The target is the UPF0301 protein MAGMO_p10030 from Magnetococcus massalia.

Target sequence: MMGSFESLAGKLLIAVPSLLDAYFTRTVIYLCAHSEEGALGLVVNQPMEASVAEISQQLEIPWDRTGHSPVCLGGPVSPEQGFILFEQPITSAGSIEVSPGVHMGTNPEILTHLGRDGATERFLFVLGYAGWAEGQLEEELQENSWLVTDGDPRILFDVGYDKRWEEALHALGVDPSLLVESSGGRAN

Starting minibinder: SSFTVYEDGKRITPEEFYRIAFSYYDEMSERYRERLLEIRRDYLRGGIDEAEFMQRVFLLLMMHLLQ

The predicted pose of the binder on its target:
């Protein structure tokens, strides 16, 4: 063994409905970091009523970009903390390329960049995050609480929020209807 | 799949990123201090590669800052 921890950073975790609590039912999580110290992930398929334009206005950040971009609920921890996922590096702020074509940052200057008149960069703005303590994600994986697939930028940035869970399952060749049938008799 | 850190659009070296994380050392808990030193030691010994080093340092720093 080369001694390397096998990180799942940059992968999508797909909740298995019959094995997780109600908060994570039909959720898709993009893992931003995963090591022996724990993990940090962002839920990417739970849009809220608020828009990024409205949040930017409350933060006194100009938002001149057209189009509708909802704020998403990223997870239950620290719901006031914003995280931004985006496709292309932003030169005016610090960021992390987590996986090819997926960058993450928390600096409000990212919103200034994304909100420019005429801007077309694709992004997700989330509030809060999902956290795992040391060893916790590995235990949940051993218990088959999550399916894992690649963090395809198309699923993150092209697919509609309400279709991401199904698209991630389809990437694994899994029929979503079989999972719903196993969750105690709810049909869909 | 490389874990790459950028500052002002420029790729940051492992040494530069570690220096940034280490600037918080005095504010960190004793456990996080020990972990940060251990991560650097493992990297310098060749026990973890650059991508793993960057990710472990990043996660430790974020856990500190978000607490």
């Amino acid at each position: 063994m080369m001694g390397s921890f096998e990180s799942l950073a940059g992968k999508l975790l797909i909740a298995v409905p019959s094995l997780l609590d109600a908060y994570f039912t039909r959720t898709v999580i993009y893992l931003c970091a995963h090591s022996e110290e724990g993990a940090l992930g962002l839920v990417v398929n739970q849009p809220m009523e608020a828009s990024v334009a409205e949040i930017s206005q409350q933060l006194e950040i100009p938002w001149d970009r057209t189009g509708h971009s909802p704020v998403c609920l990223g997870g239950p921890v620290s719901p006031e903390q914003g995280f931004i996922l985006f496709e292309q590096p932003i030169t005016s702020a610090g960021s992390i390329e987590v996986s090819p074509g997926v960058h993450m940052g928390t600096n409000p200057e990212i919103l200034t960049h994304l909100g420019r008149d005429g801007a077309t960069e694709r992004f997700l703005f989330v509030l809060g995050y999902a956290g795992w303590a040391e060893g916790q994600l590995e235990e949940e994986l051993q218990e088959n609480s999550w399916l894992v697939t690649d963090g395809d930028p198309r699923i993150l940035f092209d697919v509609g929020y309400d279709k991401r869970w199904e698209e991630a399952l389809h990437a694994l060749g899994v029929d979503p209807s079989l999972l719903v049938e196993s969750s105690g008799g709810r049909a869909n | 799949s490389s874990f790459t850190v950028y500052e002002d659009g420029k790729r940051i070296t492992p040494e530069e990123f570690y220096r940034i994380a280490f600037s918080y050392y005095d504010e960190m808990s004793e456990r996080y201090r020990e972990r940060l030193l251990e991560i650097r030691r493992d990297y310098l010994r060749g026990g973890i590669d650059e991508a793993e080093f960057m990710q472990r340092v990043f996660l430790l720093l974020m856990m500190h800052l978000l607490q």

None of these binders has been made or tested; all structures and binding effects are predictions.

## Round 1

What does Leu66Ile, in the binder's third helix, do to the starting design?

It underperforms in silico. Leu66 rests against target Gln81, Phe83 and Tyr129, while the variant cannot be placed reliably. Isoleucine branches closer to the backbone and may fit this patch less well. The starting design remains the parent, on which the next change is made.

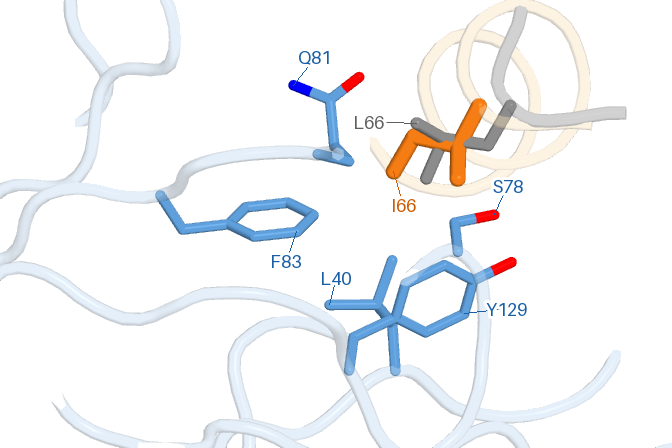
Leu66Ile near target Gln81, Phe83 and Tyr129, with the old side chain gray, the new one orange and target residues blue. In every panel, a dashed line is a polar contact in that particular model; the text counts only contacts that most of the models share.

## Round 2

How does Phe3Val, near the N-terminus, fare with Met63Ser in the third helix?

The pair scores below the parent and is dropped. Phe3 lies against target Ile96 and Val98, and Met63 against target Gly38. Both changes remove hydrophobic surface, but the variant's pose is uncertain and neither can be singled out.

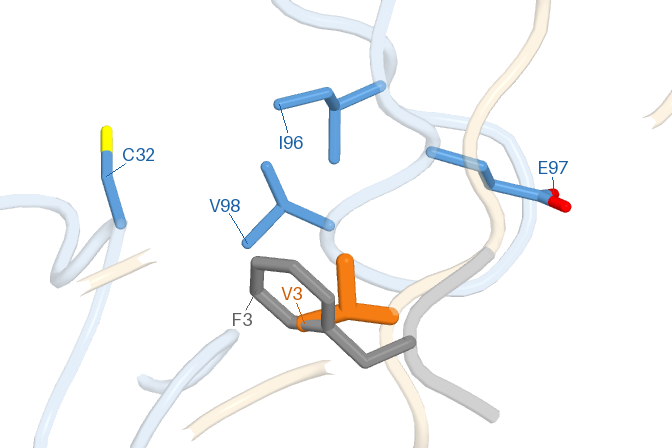
Phe3Val near target Ile96 and Val98.

## Round 3

What follows from Phe58Ile, in the third helix?

Predicted binding is weaker, so Phe58 stays. Its ring meets target Ala33, Ile96 and Met104. No dependable pose emerges with isoleucine, which may be too small to span this hydrophobic patch.

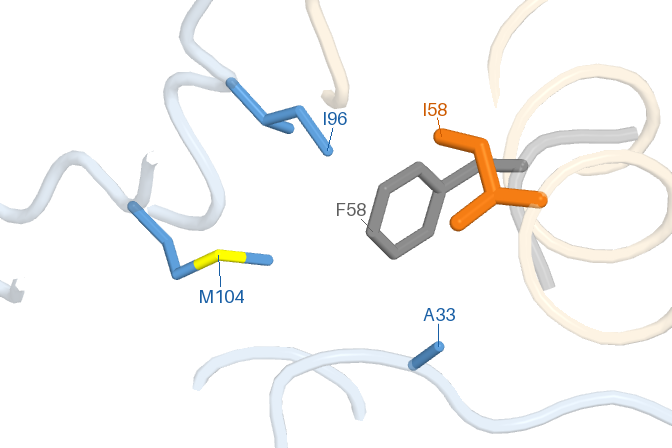
Phe58Ile with target Ala33, Ile96 and Met104.

## Round 4

How do Glu7Leu, in a loop, and Arg31His, in the second helix, compare with the parent?

They come out ahead in the prediction and form the new parent. Glu7 grazes target Gly94, and leucine also brushes target Ala93. His31 trades arginine's salt bridge to target Glu134 for a faint contact, while binder Arg56 settles against target Glu37. These shifts do not clearly explain the gain or show which change supplies it.

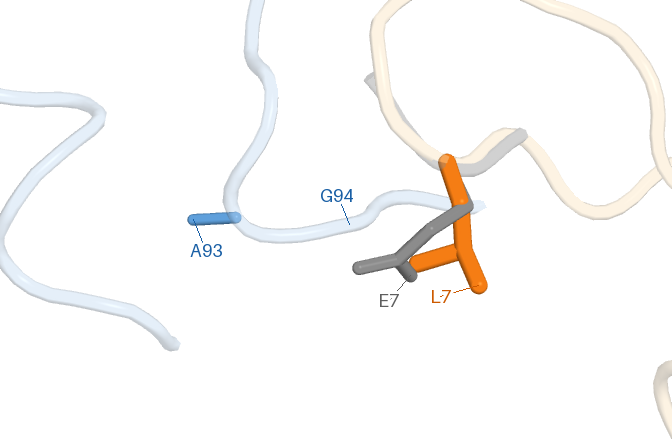
Glu7Leu beside target Ala93 and Gly94.

## Round 5

What does Phe58Ile do in this parent?

It underperforms by a wide margin in silico and is discarded. Again, a ring touching target Ala33, Ile96 and Met104 gives way to an uncertain pose, suggesting that hydrophobicity alone is not enough here.

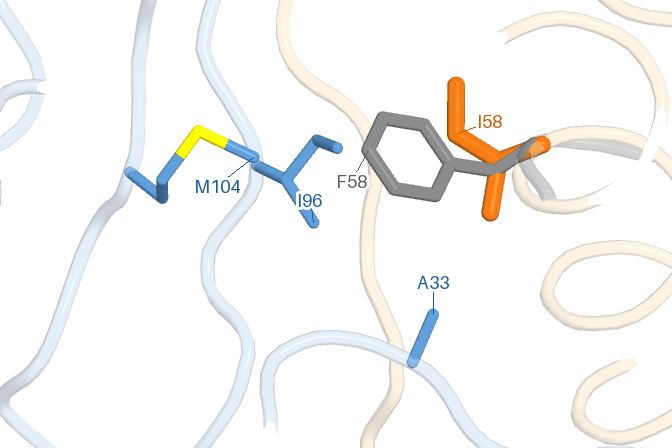
Phe58Ile among target Ala33, Ile96 and Met104.

## Round 6

What is the effect of Leu7Ala in the loop plus Arg56Tyr in the third helix?

The calculation disfavors the pair, and the parent stands. Position 7 stays in light contact with the target. Tyr56 still meets target Ser35 but lacks arginine's salt bridges to target Glu36 and Glu37, and binder Arg35 loses its bridge to target Glu134. Less charge pairing is a plausible cause, though the changes are not separated.

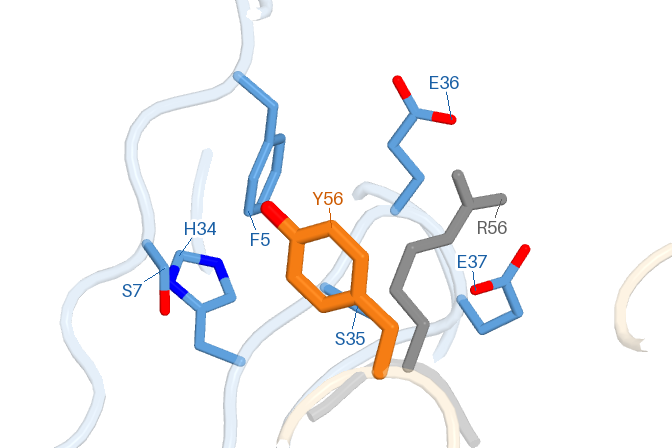
Arg56Tyr near target Ser35, Glu36 and Glu37.

## Round 7

How does Arg35Phe, in the second helix, turn out?

Predicted binding is far weaker, so arginine is retained. Arg35 forms salt bridges with target Glu37 and Glu134, whereas the variant has no trustworthy pose. A neutral ring probably leaves these acidic groups without a partner.

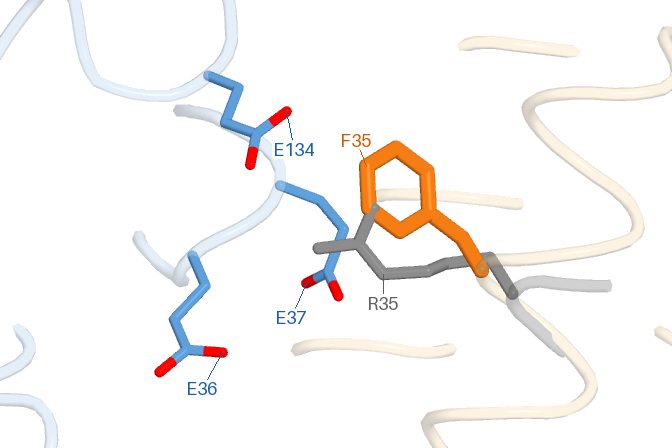
Arg35Phe near target Glu36, Glu37 and Glu134.

## Round 8

Where does Val5Ile, in the binder's strand, leave the design?

It scores about level with the parent and is not adopted. Val5 sits against target Ile96, while isoleucine only skims that residue and target Ser95. Binder Leu66 also loses contact with target Phe83. The extra carbon appears to add nothing useful.

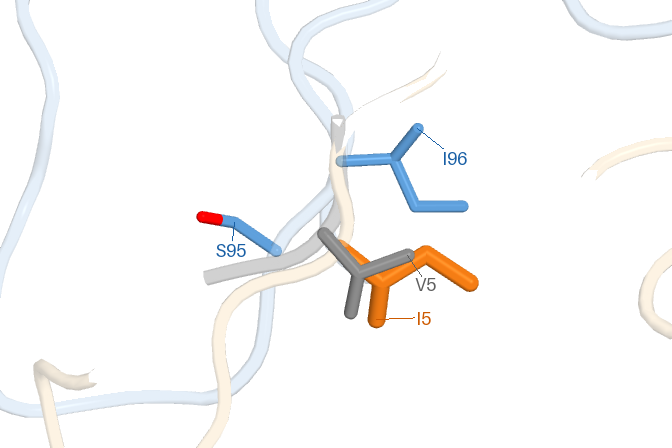
Val5Ile beside target Ser95 and Ile96.

## Round 9

What comes of Thr4Lys, in the same strand?

It outperforms the parent in silico and is carried forward. Thr4 hydrogen bonds to target Glu97 backbone to backbone. Lysine keeps this pairing and adds a salt bridge to the same glutamate, which likely accounts for the gain.

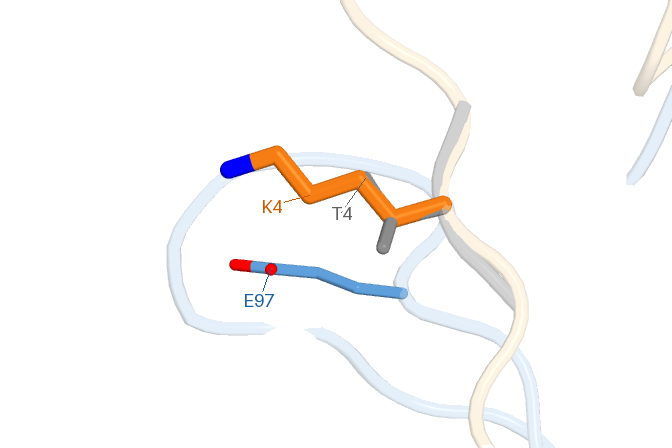
Thr4Lys with target Glu97.

## Round 10

How do Glu52Gly and Met63Ala, both in the third helix, affect the design?

They come out behind in the prediction and are set aside. Glu52 only grazes target Phe5, while Met63 now lies against target Glu37; neither replacement holds a lasting contact. Binder Met62 gains contact with target Leu40, but binder Val5 leaves target Ile96. Losing methionine's reach may matter, though this round cannot isolate it.

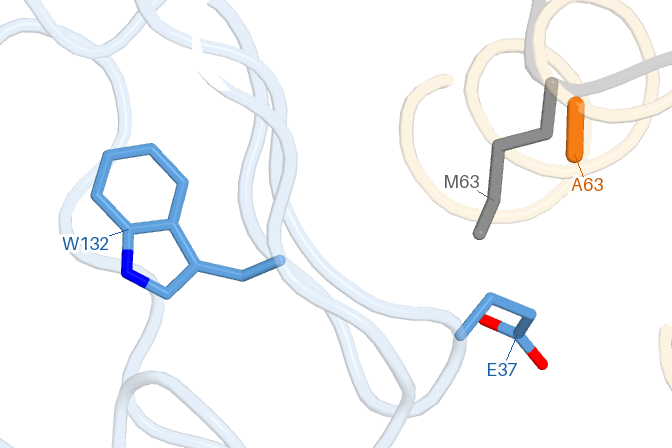
Met63Ala near target Glu37 and Trp132.

## Round 11

What happens with Ser2Trp at the N-terminus and Leu59Tyr in the third helix?

The pair scores far below the parent and is dropped. Where serine makes only light contact, Trp2 lies against target Glu97, Ser99 and Pro100. Tyr59 keeps leucine's contacts with target Ala33, Glu37, Gly38 and Ala39, adding a hydrogen bond to the Glu37 backbone. However, binder Lys4 loses its salt bridge, and binder Gly9 its backbone bond to target Thr91. Either bulky ring may disturb interactions elsewhere.

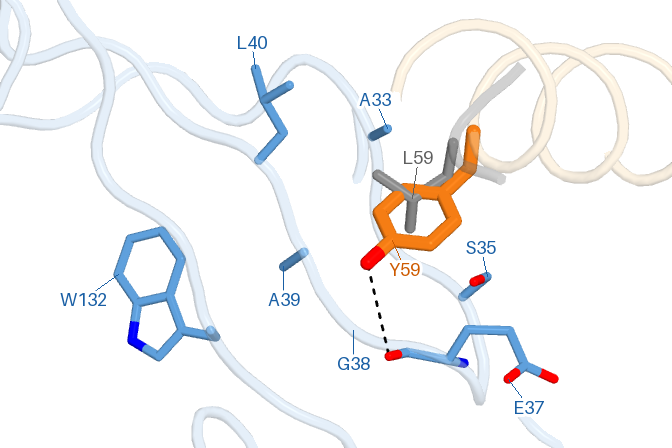
Leu59Tyr among target Ala33, Glu37, Gly38 and Ala39.

## Round 12

How do the third-helix changes Gln55Leu and Phe58Asn fare?

The calculation strongly disfavors them, and neither is kept. Gln55 hydrogen bonds to target Ser7 and the backbone of target His34, which leucine's side chain cannot do. Asn58 offers a small polar group to the hydrophobic patch. The variant has no reliable pose, and both mismatches could contribute.

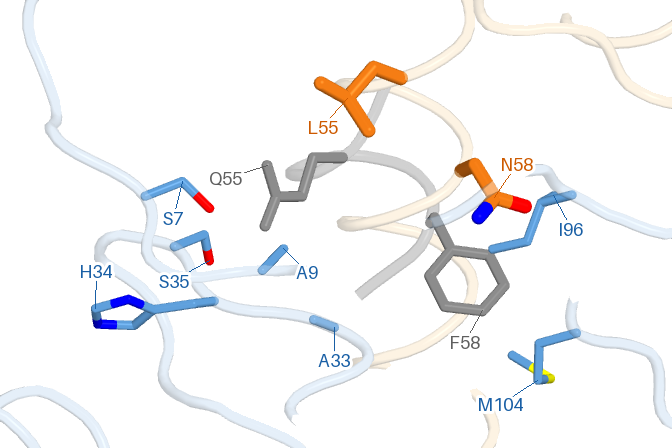
Gln55Leu and Phe58Asn near target Ser7, Ala33, His34, Ile96 and Met104.

## Round 13

What does Met54Leu, also in the third helix, do?

Predicted binding is stronger, making this the new parent. Neither side chain touches the target consistently. Binder Arg56 sits less closely against target Glu37, and binder Leu66 loses a backbone hydrogen bond to target Ser78, so contacts do not explain the gain. Leucine might suit the binder's own fold better.

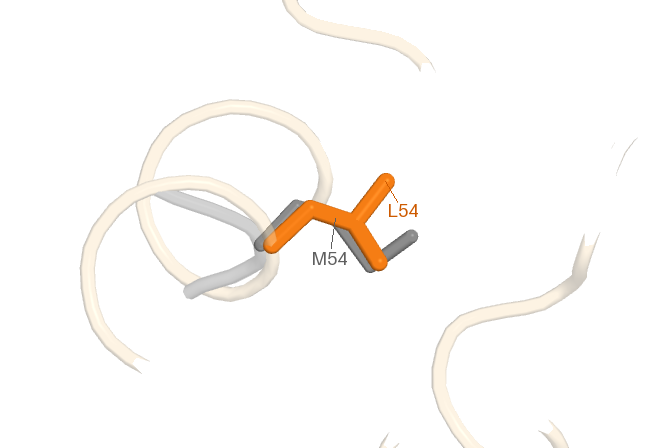
Met54Leu, with no target residue close enough to draw.

## Round 14

How does Leu7Tyr in the loop perform with Arg56Trp in the third helix?

The pair comes out far behind in the prediction, leaving the parent in place. Leu7 brushes target Thr91 and Gly94, and Arg56 pairs with target Glu36 and Glu37. The variant's pose is uncertain. As in round 6, losing the positive charge is a likely factor, but position 7 changes too.

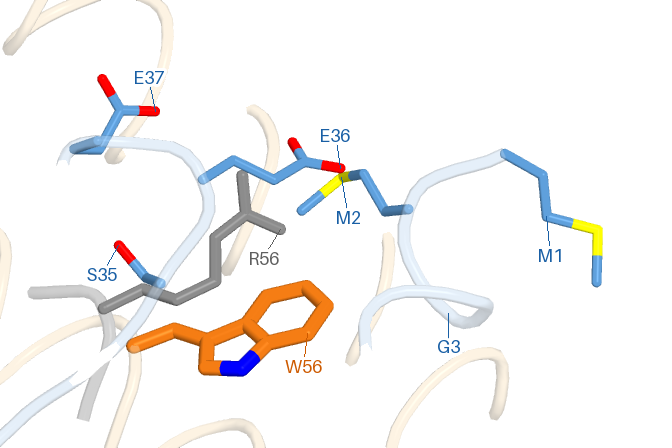
Arg56Trp near target Ser35, Glu36 and Glu37.

## Round 15

What results from Leu44Glu in the second helix together with Glu52Gly in the third?

The calculation favors the pair, and both are carried forward. Neither position holds a steady target contact before or after. Binder Arg35 swaps a salt bridge to target Glu36 for one to target Glu134, and binder Arg56 settles back against target Glu37. Any benefit seems indirect and cannot be assigned to one change. Since Gly52 is tolerated here, Met63Ala becomes the likelier cause in round 10.

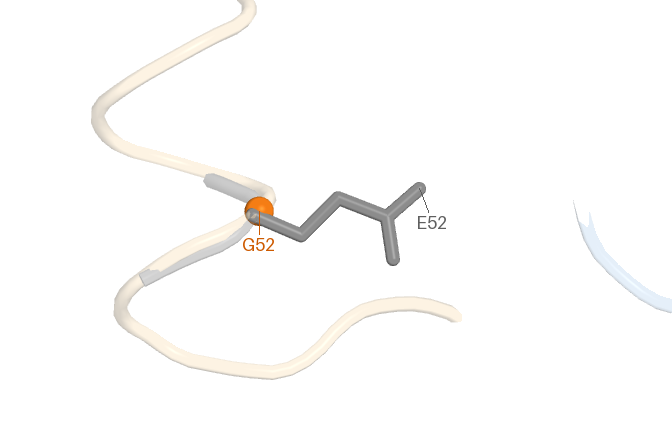
Glu52Gly, with no target residue within drawing range.

## Round 16

What do the loop changes Ser2Asn and Ile48Val bring?

Predicted binding is essentially unchanged, and the parent stays. Ser2 skims target Glu97 through Pro100, while asparagine skims only Glu97 and Val98. Position 48 has no lasting target contact either way. Binder Ile39 gains contact with target Glu37, without evident benefit.

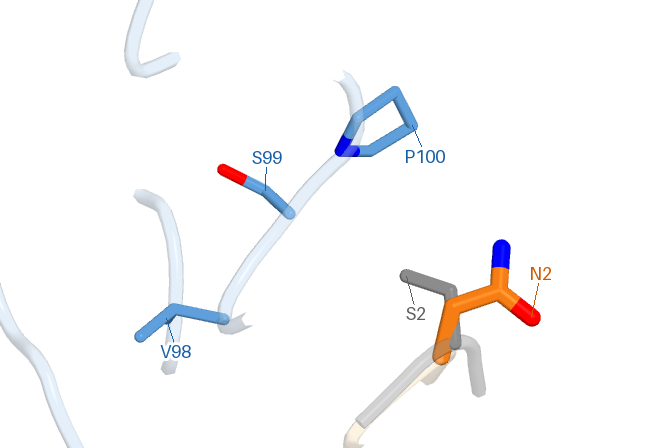
Ser2Asn near target Val98, Ser99 and Pro100.

## Round 17

How do Lys4Ile in the strand and Leu66Ile in the third helix compare with the parent?

They score far below it and are discarded. Ile4 keeps the backbone pairing with target Glu97 and leans against it, but forfeits the salt bridge. Ile66 keeps target Tyr129 and gains a backbone hydrogen bond to target Ser78, yet loses target Gln81 and Phe83. Binder Met63 also leaves target Glu37. Rounds 1 and 9 suggest that both changes contribute.

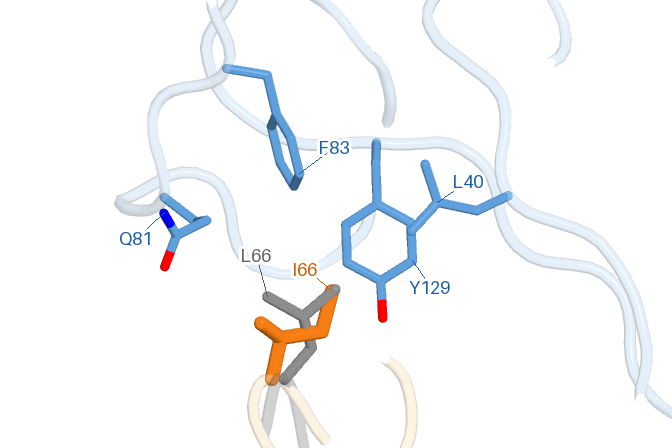
Leu66Ile near target Gln81, Phe83 and Tyr129.

## The final design

The best design comes from round 15 and carries Thr4Lys, Glu7Leu, Arg31His, Leu44Glu, Glu52Gly and Met54Leu. Its predicted binding is far stronger than the starting design's, and its interface is modelled with confidence.

Final sequence: SSFKVYLDGKRITPEEFYRIAFSYYDEMSEHYRERLLEIRRDYERGGIDEAGFLQRVFLLLMMHLLQ

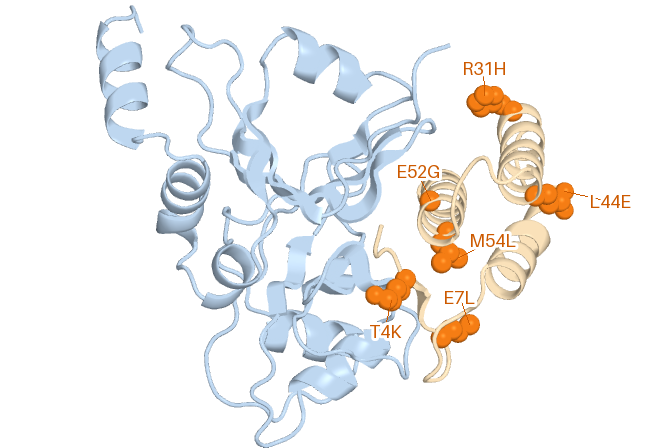
The whole final complex, with the target pale blue, the binder pale orange and side chains that differ from the start as orange spheres.

## What the target wants

The predictions favor a binder strand and adjoining loop whose backbone pairs with target Glu97, Ser95 and Thr91 through positions 4, 6 and 9, with lysine at 4 adding a salt bridge. They also favor arginine at binder positions 35 and 56, facing target Glu36, Glu37 and Glu134, though the evidence for 56 comes only from paired changes.

For hydrophobic contact, the clearest preferences are binder Phe58 against target Ala33, Ile96 and Met104, and binder Leu66 against target Gln81, Phe83 and Tyr129. Paired changes give more tentative support to the binder's nonpolar Phe3, Leu59 and Met63, and to its hydrogen-bonding Gln55.

The predictions disfavor isoleucine at 58 or 66, aromatic rings in place of the interface arginines, and extra bulk that adds local contacts at the cost of existing bonds. Positions away from the target are still worth varying, as Met54Leu shows.